The target was the bacterial S4 domain protein YaaA, with the sequence: MKEQRIKIDTEFIKLDQLLKLSNQVSTGGEAKVCILSEEVKVNGEIETRRGKKIRSGDKVEINGELIVVE

The starting antibody Fv, its heavy (H:) and light (L:) chains each numbered sequentially, was: VH: QVQLVQSGAEVKKPGSSVKVSCKASGGTVIMKLASWVRQAPGQGLEYLGEVKLFTGAANYNKKFKGRVTITADKSTSTAYMELSSLRSEDTAVYYCARLHPPGSRDRKPSAYWGQGTMVTVSS VL: DVVMTQSPLSLPVTLGQPASISCRSSQSLLDVYGDNLLNWFQQRPGQSPRRLIYKASKRDSGVPDRFSGSGSGTDFTLKISRVEAEDVGVYYCMQDPDTPLTFGQGTKLEIK

Backbone model:
């Protein structure tokens, strides 16, 4: 699985913002479509909440790619 | 029901280029990732690459790097594959597909393929 | 590139009998969650492929339960418990973690 590492300097980043930051989508609306379509996993589980708080150590999967949050 | 509809068959001369389109239609599913696979007559399946429709980011099989360009138009849910410097060995059916979406409980099949586009390269 | 090797390449089967197709990968297909990222596709004569199995063992939507997948790491198997006439076609395995995505050579299933 293709891997991308994203560092965050805050306690968390919202899932929709992480997808933008990682260049998986261009807008929050596009992130919402992906998340609500059940095509995004957080730590191996399908996540449907665009505001899910993602913290260092979390892993997010979309489109066969893995985002490792540091 | 999502359908991937591809452009029609093409006959090309060696050295020319071909551009095949793939449009998603039907249902409520927006095509987010499109992959391209080809199949020479009587042969198996060969991956060419893929594109994220939202960003235009593409990933290529390095065997075809320099000859293949995969692009997208997210406003029309259309992906494109262009193969240049055509050779007779490029004669194949070219498919677009959603090859590897995550599976989901009790949903319609999440992987699907276009009808294929025959590209014939001959003198 | 990950090499996918199928056997047999030709599989004649009597209607109602079981069929088994093997696929080996040149490297492990386990991901970070412990899932085996191996897919099986069926291509009926004159048709586009369709996915039967994902993650080595999970049936895609609408796939009959006579199809089952098993295996882990580098060794995988597709089984059809009772072959029907509509099962004629070519079956491909595909690995999903590494670019380029790669397919096995295909196994042609025929009714004898």
């Amino acid at each position: 699985m293709k891997e991308q590492r994203i560092k965050i300097d805050t306690e968390f980043i919202k899932l929709d913002q992480l997808l933008k930051l990682s260049n998986q989508v261009s807008t929050g609306g596009e992130a919402k479509v992906c998340i609500l379509s059940e095509e995004v996993k957080v730590n191996g589980e399908i996540e449907t909440r665009r505001g899910k708080k993602i913290r260092s150590g979390d892993k997010v999967e979309i489109n066969g790619e893995l985002i490792v949050v540091e | 029901q999502v359908q991937l509809v591809q452009s029609g068959a093409e006959v090309k001369k060696p050295g020319s280029s071909v551009k095949v389109s793939c449009k998603a239609s039907g249902g409520t599913v927006i095509m987010k990732l499109a992959s391209w696979v080809r199949q020479a007559p009587g042969q198996g399946l060969e991956y060419l690459g893929e594109v994220k429709l939202f960003t235009g980011a593409a990933n290529y099989n390095k065997k075809f790097k320099g000859r293949v360009t995969i692009t997208a138009d997210k406003s029309t849910s259309t992906a494109y594959m262009e193969l240049s410097s055509l050779r007779s060995e490029d004669t194949a059916v070219y498919y677009c597909a959603r090859l590897h979406p995550p599976g989901s409980r009790d949903r319609k099949p999440s992987a699907y393929w276009g009808q294929g586009t025959m590209v014939t390269v001959s003198s | 590139d990950v090499v996918m090797t199928q056997s047999p390449l030709s599989l004649p089967v009597t209607l109602g009998q079981p069929a088994s197709i093997s696929c080996r990968s040149s490297q492990s297909l386990l991901d970070v969650y412990g899932d085996n990222l191996l897919n099986w596709f069926q291509q009926r004569p004159g048709q586009s492929p369709r996915r039967l199995i994902y993650k080595a063992s999970k049936r895609d939507s609408g796939v009959p339960d006579r199809f089952s997948g098993s295996g882990s790491g580098t060794d995988f198997t597709l089984k059809i418990s009772r072959v029907e006439a509509e099962d004629v076609g070519v079956y491909y395995c595909m690995q999903d973690p590494d670019t380029p995505l790669t397919f096995g050579q295909g196994t042609k299933l025929e009714i004898k």

All complexes were modelled, and the binding outcomes drawn from them are predictions rather than measurements.

Round 1 tested H:D106K, which the calculation favored over the start. In CDR-H3, H:Asp106 had made no lasting contact. The lysine hydrogen-bonded to the backbone of target Leu36 and lay against Glu38, while H:Arg105 gained a backbone hydrogen bond to that glutamate. A long, positive side chain probably suited this acidic stretch better than a short, negative one. The variant became the parent, the design on which further swaps were made.

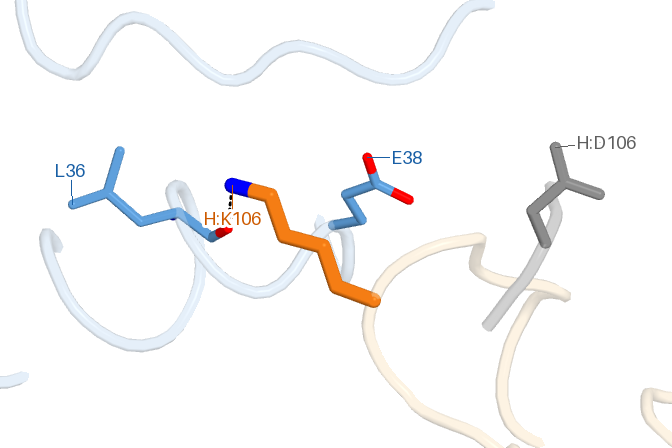
H:D106K near target Leu36 and Glu38, with the old binder laid onto the new pose, the old side chain gray, the new one orange and target residues blue. These views use one predicted model apiece and draw its polar contacts as dashes; the text counts only contacts that most of the models share.

Round 2 combined H:K52Q/H:R107H/L:K55D and was strongly disfavored. In the parent, H:Lys52 of CDR-H2 formed a salt bridge with target Glu65. H:Arg107 of CDR-H3 formed another with target Glu39 and hydrogen-bonded to the backbone of Ser37 and Glu38. The variant could not be placed reliably. Losing both bridging charges may have outweighed any benefit of removing L:Lys55, in CDR-L2, from beside the like-charged target Lys41, but the effects could not be separated. The parent stayed.

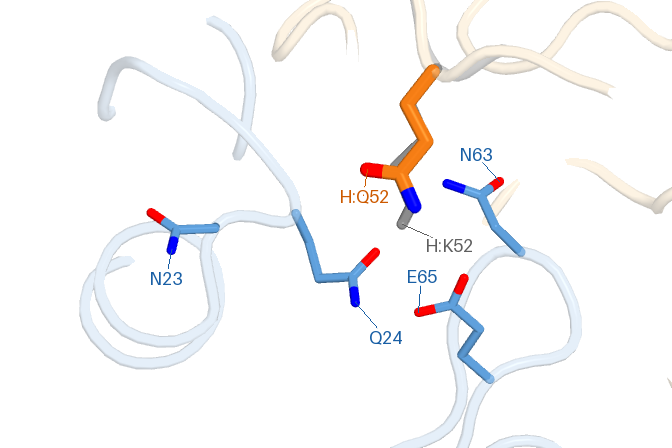
H:K52Q laid onto the parent's pose, with target Asn23, Gln24, Asn63 and Glu65.

In round 3, the calculation strongly disfavored L:V32Y. L:Val32, in CDR-L1, had only grazed target Lys59 and Leu66, and the tyrosine variant yielded no trustworthy complex. The ring may have been too large for the space, although such light contacts did not explain so great a setback. Valine was kept.

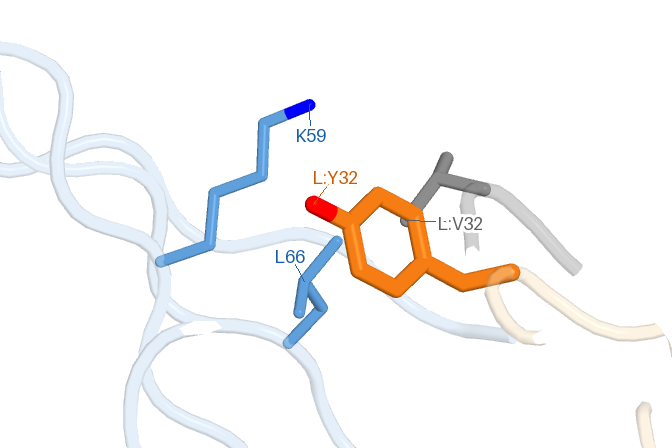
L:V32Y with target Lys59 and Leu66.

Round 4, H:F54R, was heavily disfavored. H:Phe54 of CDR-H2 had rested against target Val25 and the helix residues Glu30 and Cys34, with a backbone hydrogen bond to Ser26. With arginine, the binding mode was uncertain. The patch seemed to call for a flat, nonpolar ring, which a flexible, charged side chain would replace poorly even with a glutamate nearby. The swap was dropped.

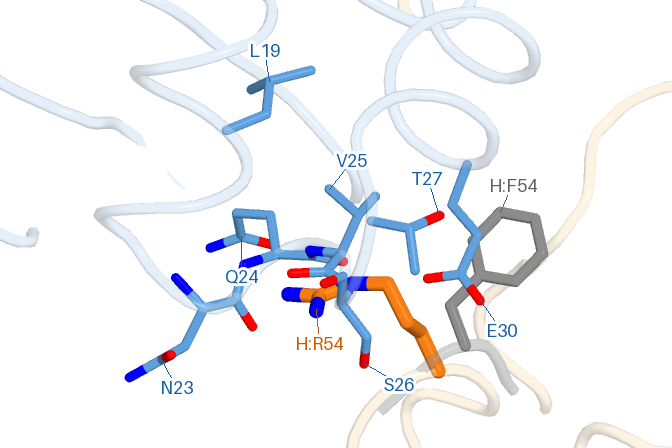
H:F54R laid onto the parent's pose, among target residues including Val25, Ser26 and Glu30.

Round 5 brought together H:K52S/H:F54L/L:Y33N, and the calculation disfavored it by a wide margin. No dependable pose emerged. Serine could not reproduce the salt bridge to target Glu65, and leucine offered the helix less surface than phenylalanine. In CDR-L1, asparagine replaced a ring that had covered target Asn43, Gly44 and Lys59. Any of these reductions could have contributed, and none was retained.

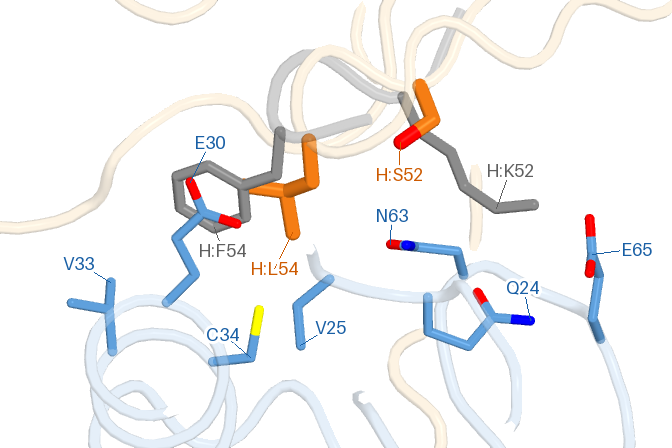
H:K52S/H:F54L laid onto the parent's pose, with target residues including Val25, Glu30, Cys34 and Glu65.

Round 6 tested H:K32I, and the calculation favored it. H:Lys32 of CDR-H1 had touched target Val33 and Cys34, hydrogen-bonded to Ser37 and formed a salt bridge with Glu39. Isoleucine gave up the polar bonds but stayed against Cys34 and Glu39, while H:Phe54 picked up the contact with Val33. A compact hydrophobic residue may have fitted better here, since a salt bridge does not always repay the cost of stripping water from a charge. This became the parent.

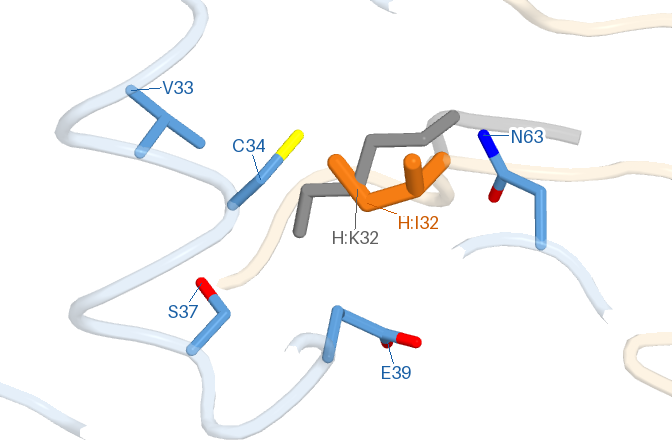
H:K32I with target Val33, Cys34, Ser37, Glu39 and Asn63.

In round 7, H:G103E was strongly favored. The CDR-H3 glycine had brushed target Glu38 and Ile46, and the glutamate only brushed Ile46, so its own contacts in this model did not explain the gain. Around it, H:Pro102 settled against target Ile46, and H:Lys106 and H:Arg107 made hydrogen bonds to the backbone of Leu36 and Ser37, respectively, that the parent's model lacked. L:Asp31 also no longer sat close to the like-charged target Glu61. Replacing a flexible glycine may have steadied the loop. The swap was carried forward.

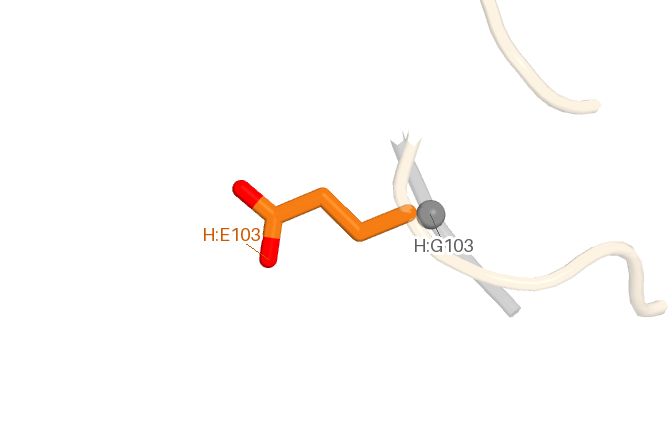
H:G103E, with no target residue close enough to be drawn.

The calculation disfavored the round 8 swap, L:P97V. The backbone of L:Pro97, in CDR-L3, had hydrogen-bonded to that of target Met1. Valine hardly reached Met1, and L:Asp98 lost its own hydrogen bond to the same backbone. The branched side chain perhaps changed the local shape of the loop. The parent was unchanged.

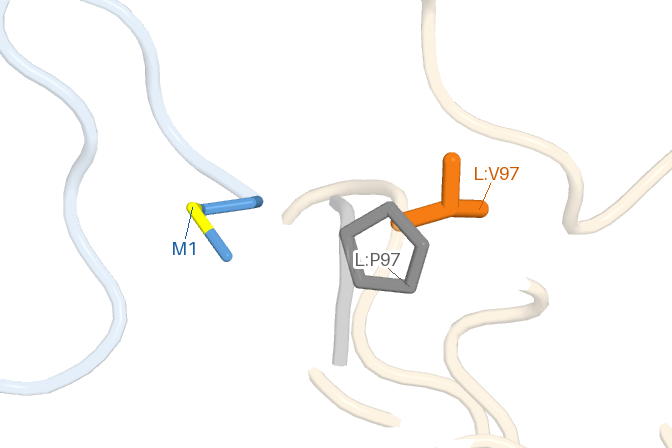
L:P97V near target Met1, with the old binder laid onto the new pose.

Round 9 tried H:P102F, which was disfavored. The CDR-H3 proline had sat against target Glu39 and Ile46, whereas phenylalanine only skimmed Glu38, Glu39 and Val40. L:Val32 and L:Tyr33 gained contact with target Lys59, but hydrogen bonds from L:Tyr33 to the Gly44 backbone and from L:Asp98 to the Met1 backbone disappeared. The larger ring apparently fitted less closely, and it was not kept.

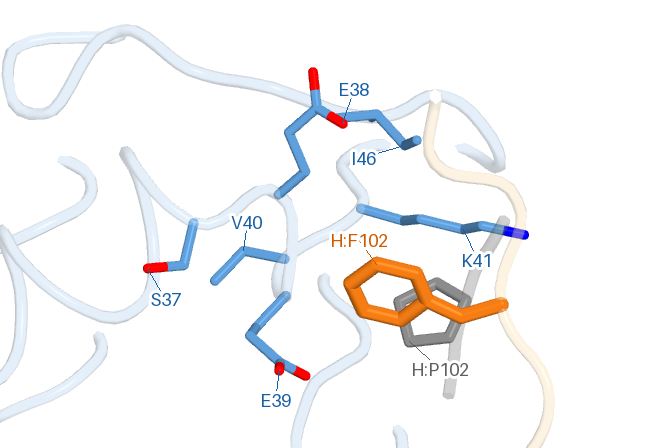
H:P102F with target residues including Glu38, Glu39, Val40 and Ile46.

Round 10 put H:P102E at the same position, and the calculation disfavored this too. Glutamate traded the proline's packing for a salt bridge with target Lys41. H:Ile32 and H:Arg98 gained contacts with target Asn63 as H:Lys52 lost one, and H:Glu50 came near the like-charged target Glu65. With both an aromatic and an acidic replacement faring worse, proline's compact shape or backbone restraint seemed to matter. Proline stayed.

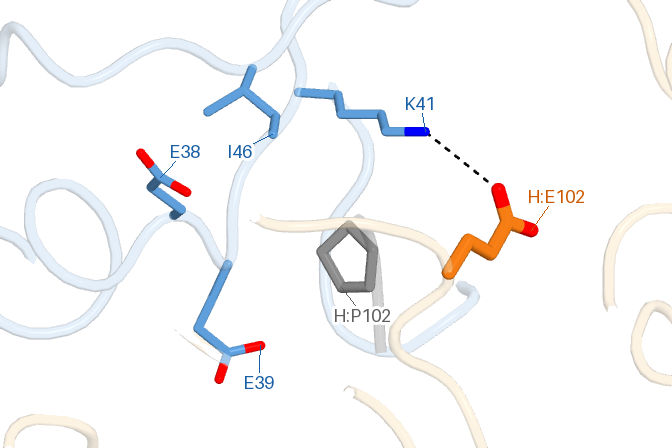
H:P102E with target Glu38, Glu39, Lys41 and Ile46.

In round 11, H:T55F was strongly disfavored. The CDR-H2 threonine had leaned on target Val25, and phenylalanine kept that contact while reaching Asn23. H:Asn59 gained a hydrogen bond to target Lys2 and framework H:Lys74 pressed against Glu30, while H:Pro102 left Ile46. These changes did not account for the size of the loss, though a bulky ring may have been hard to accommodate beside the target loop. The parent stood.

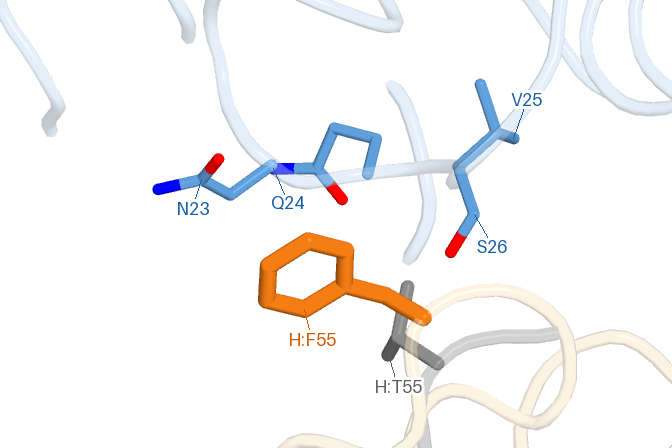
H:T55F with target Asn23, Gln24, Val25 and Ser26.

Round 12 tested H:K52Y, which the calculation sharply disfavored. The lysine had hydrogen-bonded to target Gln24, lain along Asn63 and paired with Glu65. Tyrosine touched Asn63 and Gly64 but made neither polar interaction. The pose shifted, bringing H:Thr55 to target Gln24 and H:Lys74 to Ser26 and Glu30, while H:Ile32, H:Leu33 and H:Phe54 lost contact with target Ile62, Asn63 and Val33, respectively. The lysine appeared to help position the heavy chain and was retained.

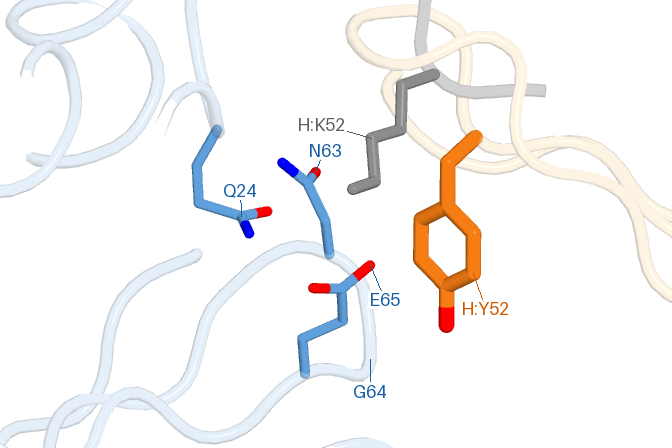
H:K52Y with target Gln24, Asn63, Gly64 and Glu65.

Round 13 combined H:V29F/L:D31Y/L:P97R and was favored by the calculation. Neither H:Val29 in CDR-H1 nor L:Asp31 in CDR-L1 had held a consistent contact. H:Phe29 now lay against target Ser37, and L:Tyr31 covered Met1 and Leu66 while hydrogen-bonding to Glu3. L:Arg97 preserved the backbone bond to target Met1 that valine had lost. H:Asn59 gained hydrogen bonds to target Lys2 and Glu65, although H:Pro102 left Ile46 and L:Asp98 lost its bond to Met1. The two rings plausibly helped by widening the interface, but no swap was tested alone. All three entered the parent.

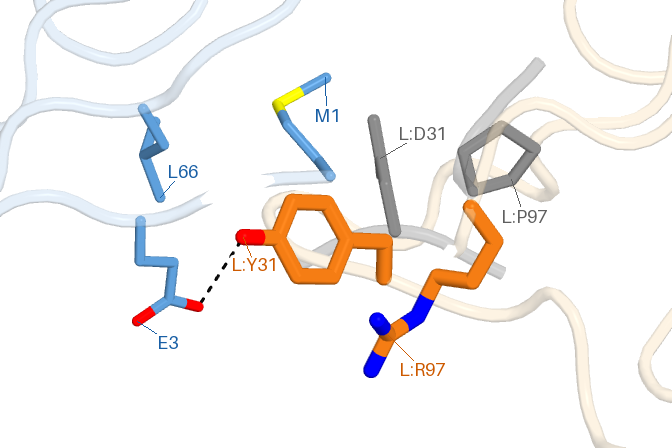
L:D31Y/L:P97R with target Met1, Glu3 and Leu66.

In round 14, L:D98M was neither favored nor disfavored. Aspartate and methionine both made only glancing contact with target Met1, suggesting that this CDR-L3 side chain contributed little in this parent. Aspartate remained.

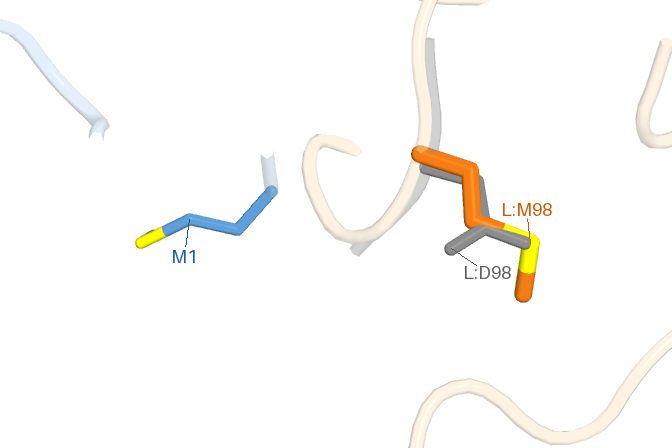
L:D98M beside target Met1.

Round 15 tried L:R97K, and the calculation was essentially indifferent. Lysine made the same backbone hydrogen bond with target Met1 as arginine, consistent with the main chain doing the work at this position. The parent kept its arginine.

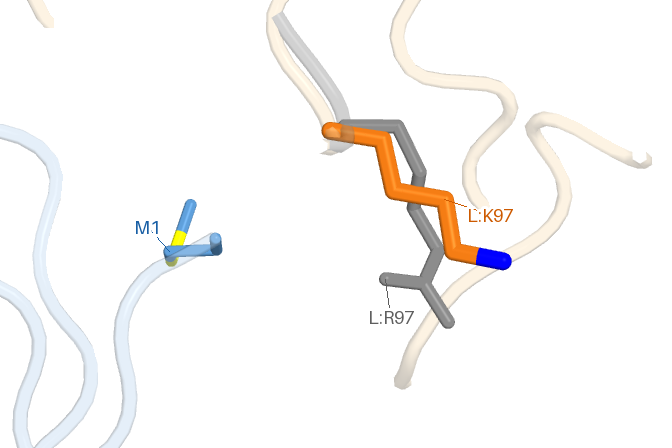
L:R97K beside target Met1.

Round 16 joined H:I32P/L:Y31F/L:Y33F and was strongly disfavored. Proline kept contact with target Glu39 but lost Cys34 and Ile62. Lacking a hydroxyl, L:Phe31 lost the hydrogen bond to target Glu3 while staying on Met1 and Leu66. L:Phe33 still covered target Asn43 and Gly44 and added Lys59. Despite some new contacts elsewhere, H:Phe29, H:Lys52 and H:Phe54 came away from target Ser37, Asn63 and Val33, respectively. Proline may have distorted CDR-H1, but its effect could not be separated from that of the missing hydroxyls. None was kept.

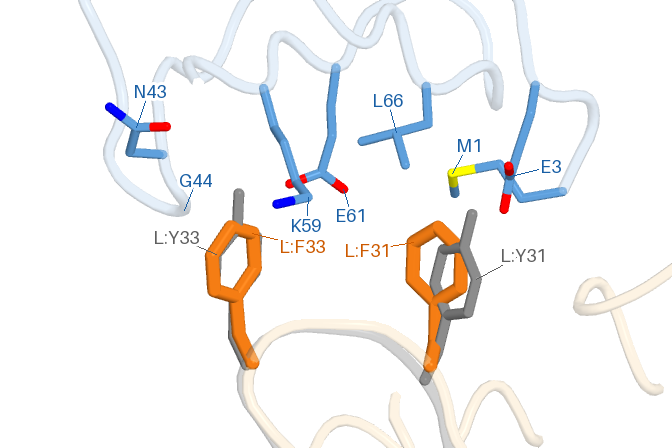
L:Y31F/L:Y33F with target residues including Met1, Glu3, Asn43, Gly44, Lys59 and Leu66.

The best design overall came from round 13 and carried H:V29F/H:K32I/H:G103E/H:D106K/L:D31Y/L:P97R. The calculation strongly favored it over the start, and its interface was modelled with confidence. Its sequence was: VH: QVQLVQSGAEVKKPGSSVKVSCKASGGTFIMILASWVRQAPGQGLEYLGEVKLFTGAANYNKKFKGRVTITADKSTSTAYMELSSLRSEDTAVYYCARLHPPESRKRKPSAYWGQGTMVTVSS VL: DVVMTQSPLSLPVTLGQPASISCRSSQSLLYVYGDNLLNWFQQRPGQSPRRLIYKASKRDSGVPDRFSGSGSGTDFTLKISRVEAEDVGVYYCMQDRDTPLTFGQGTKLEIK

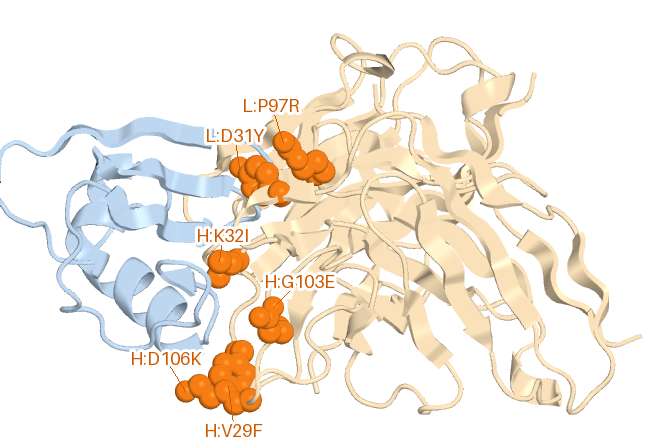
The whole final complex, with the target pale blue, the binder pale orange and side chains that differ from the start as orange spheres.

Taken together, the predictions favored nonpolar side chains against the target helix, particularly H:Ile32 and H:Phe54 around Cys34, flanked by H:Phe29 and H:Ile30. They favored positive residues near the target's glutamates: H:Lys52 at Glu65, H:Lys106 at Glu38, and H:Arg98 and H:Arg107 at Glu39. CDR-H3 did best with H:Pro102 followed by H:Glu103, which formed a salt bridge with target Lys41 in the final model. The preferred light chain placed L:Tyr31 near target Met1, Glu3 and Leu66 and L:Tyr33 over Asn43 and Gly44. It also kept the backbone bond from L:97 to target Met1, for which arginine and lysine served about equally. The predictions argued against bulky aromatics at L:32, H:52, H:55 and H:102, against arginine at H:54, and against trading the proline at H:102 for a salt bridge.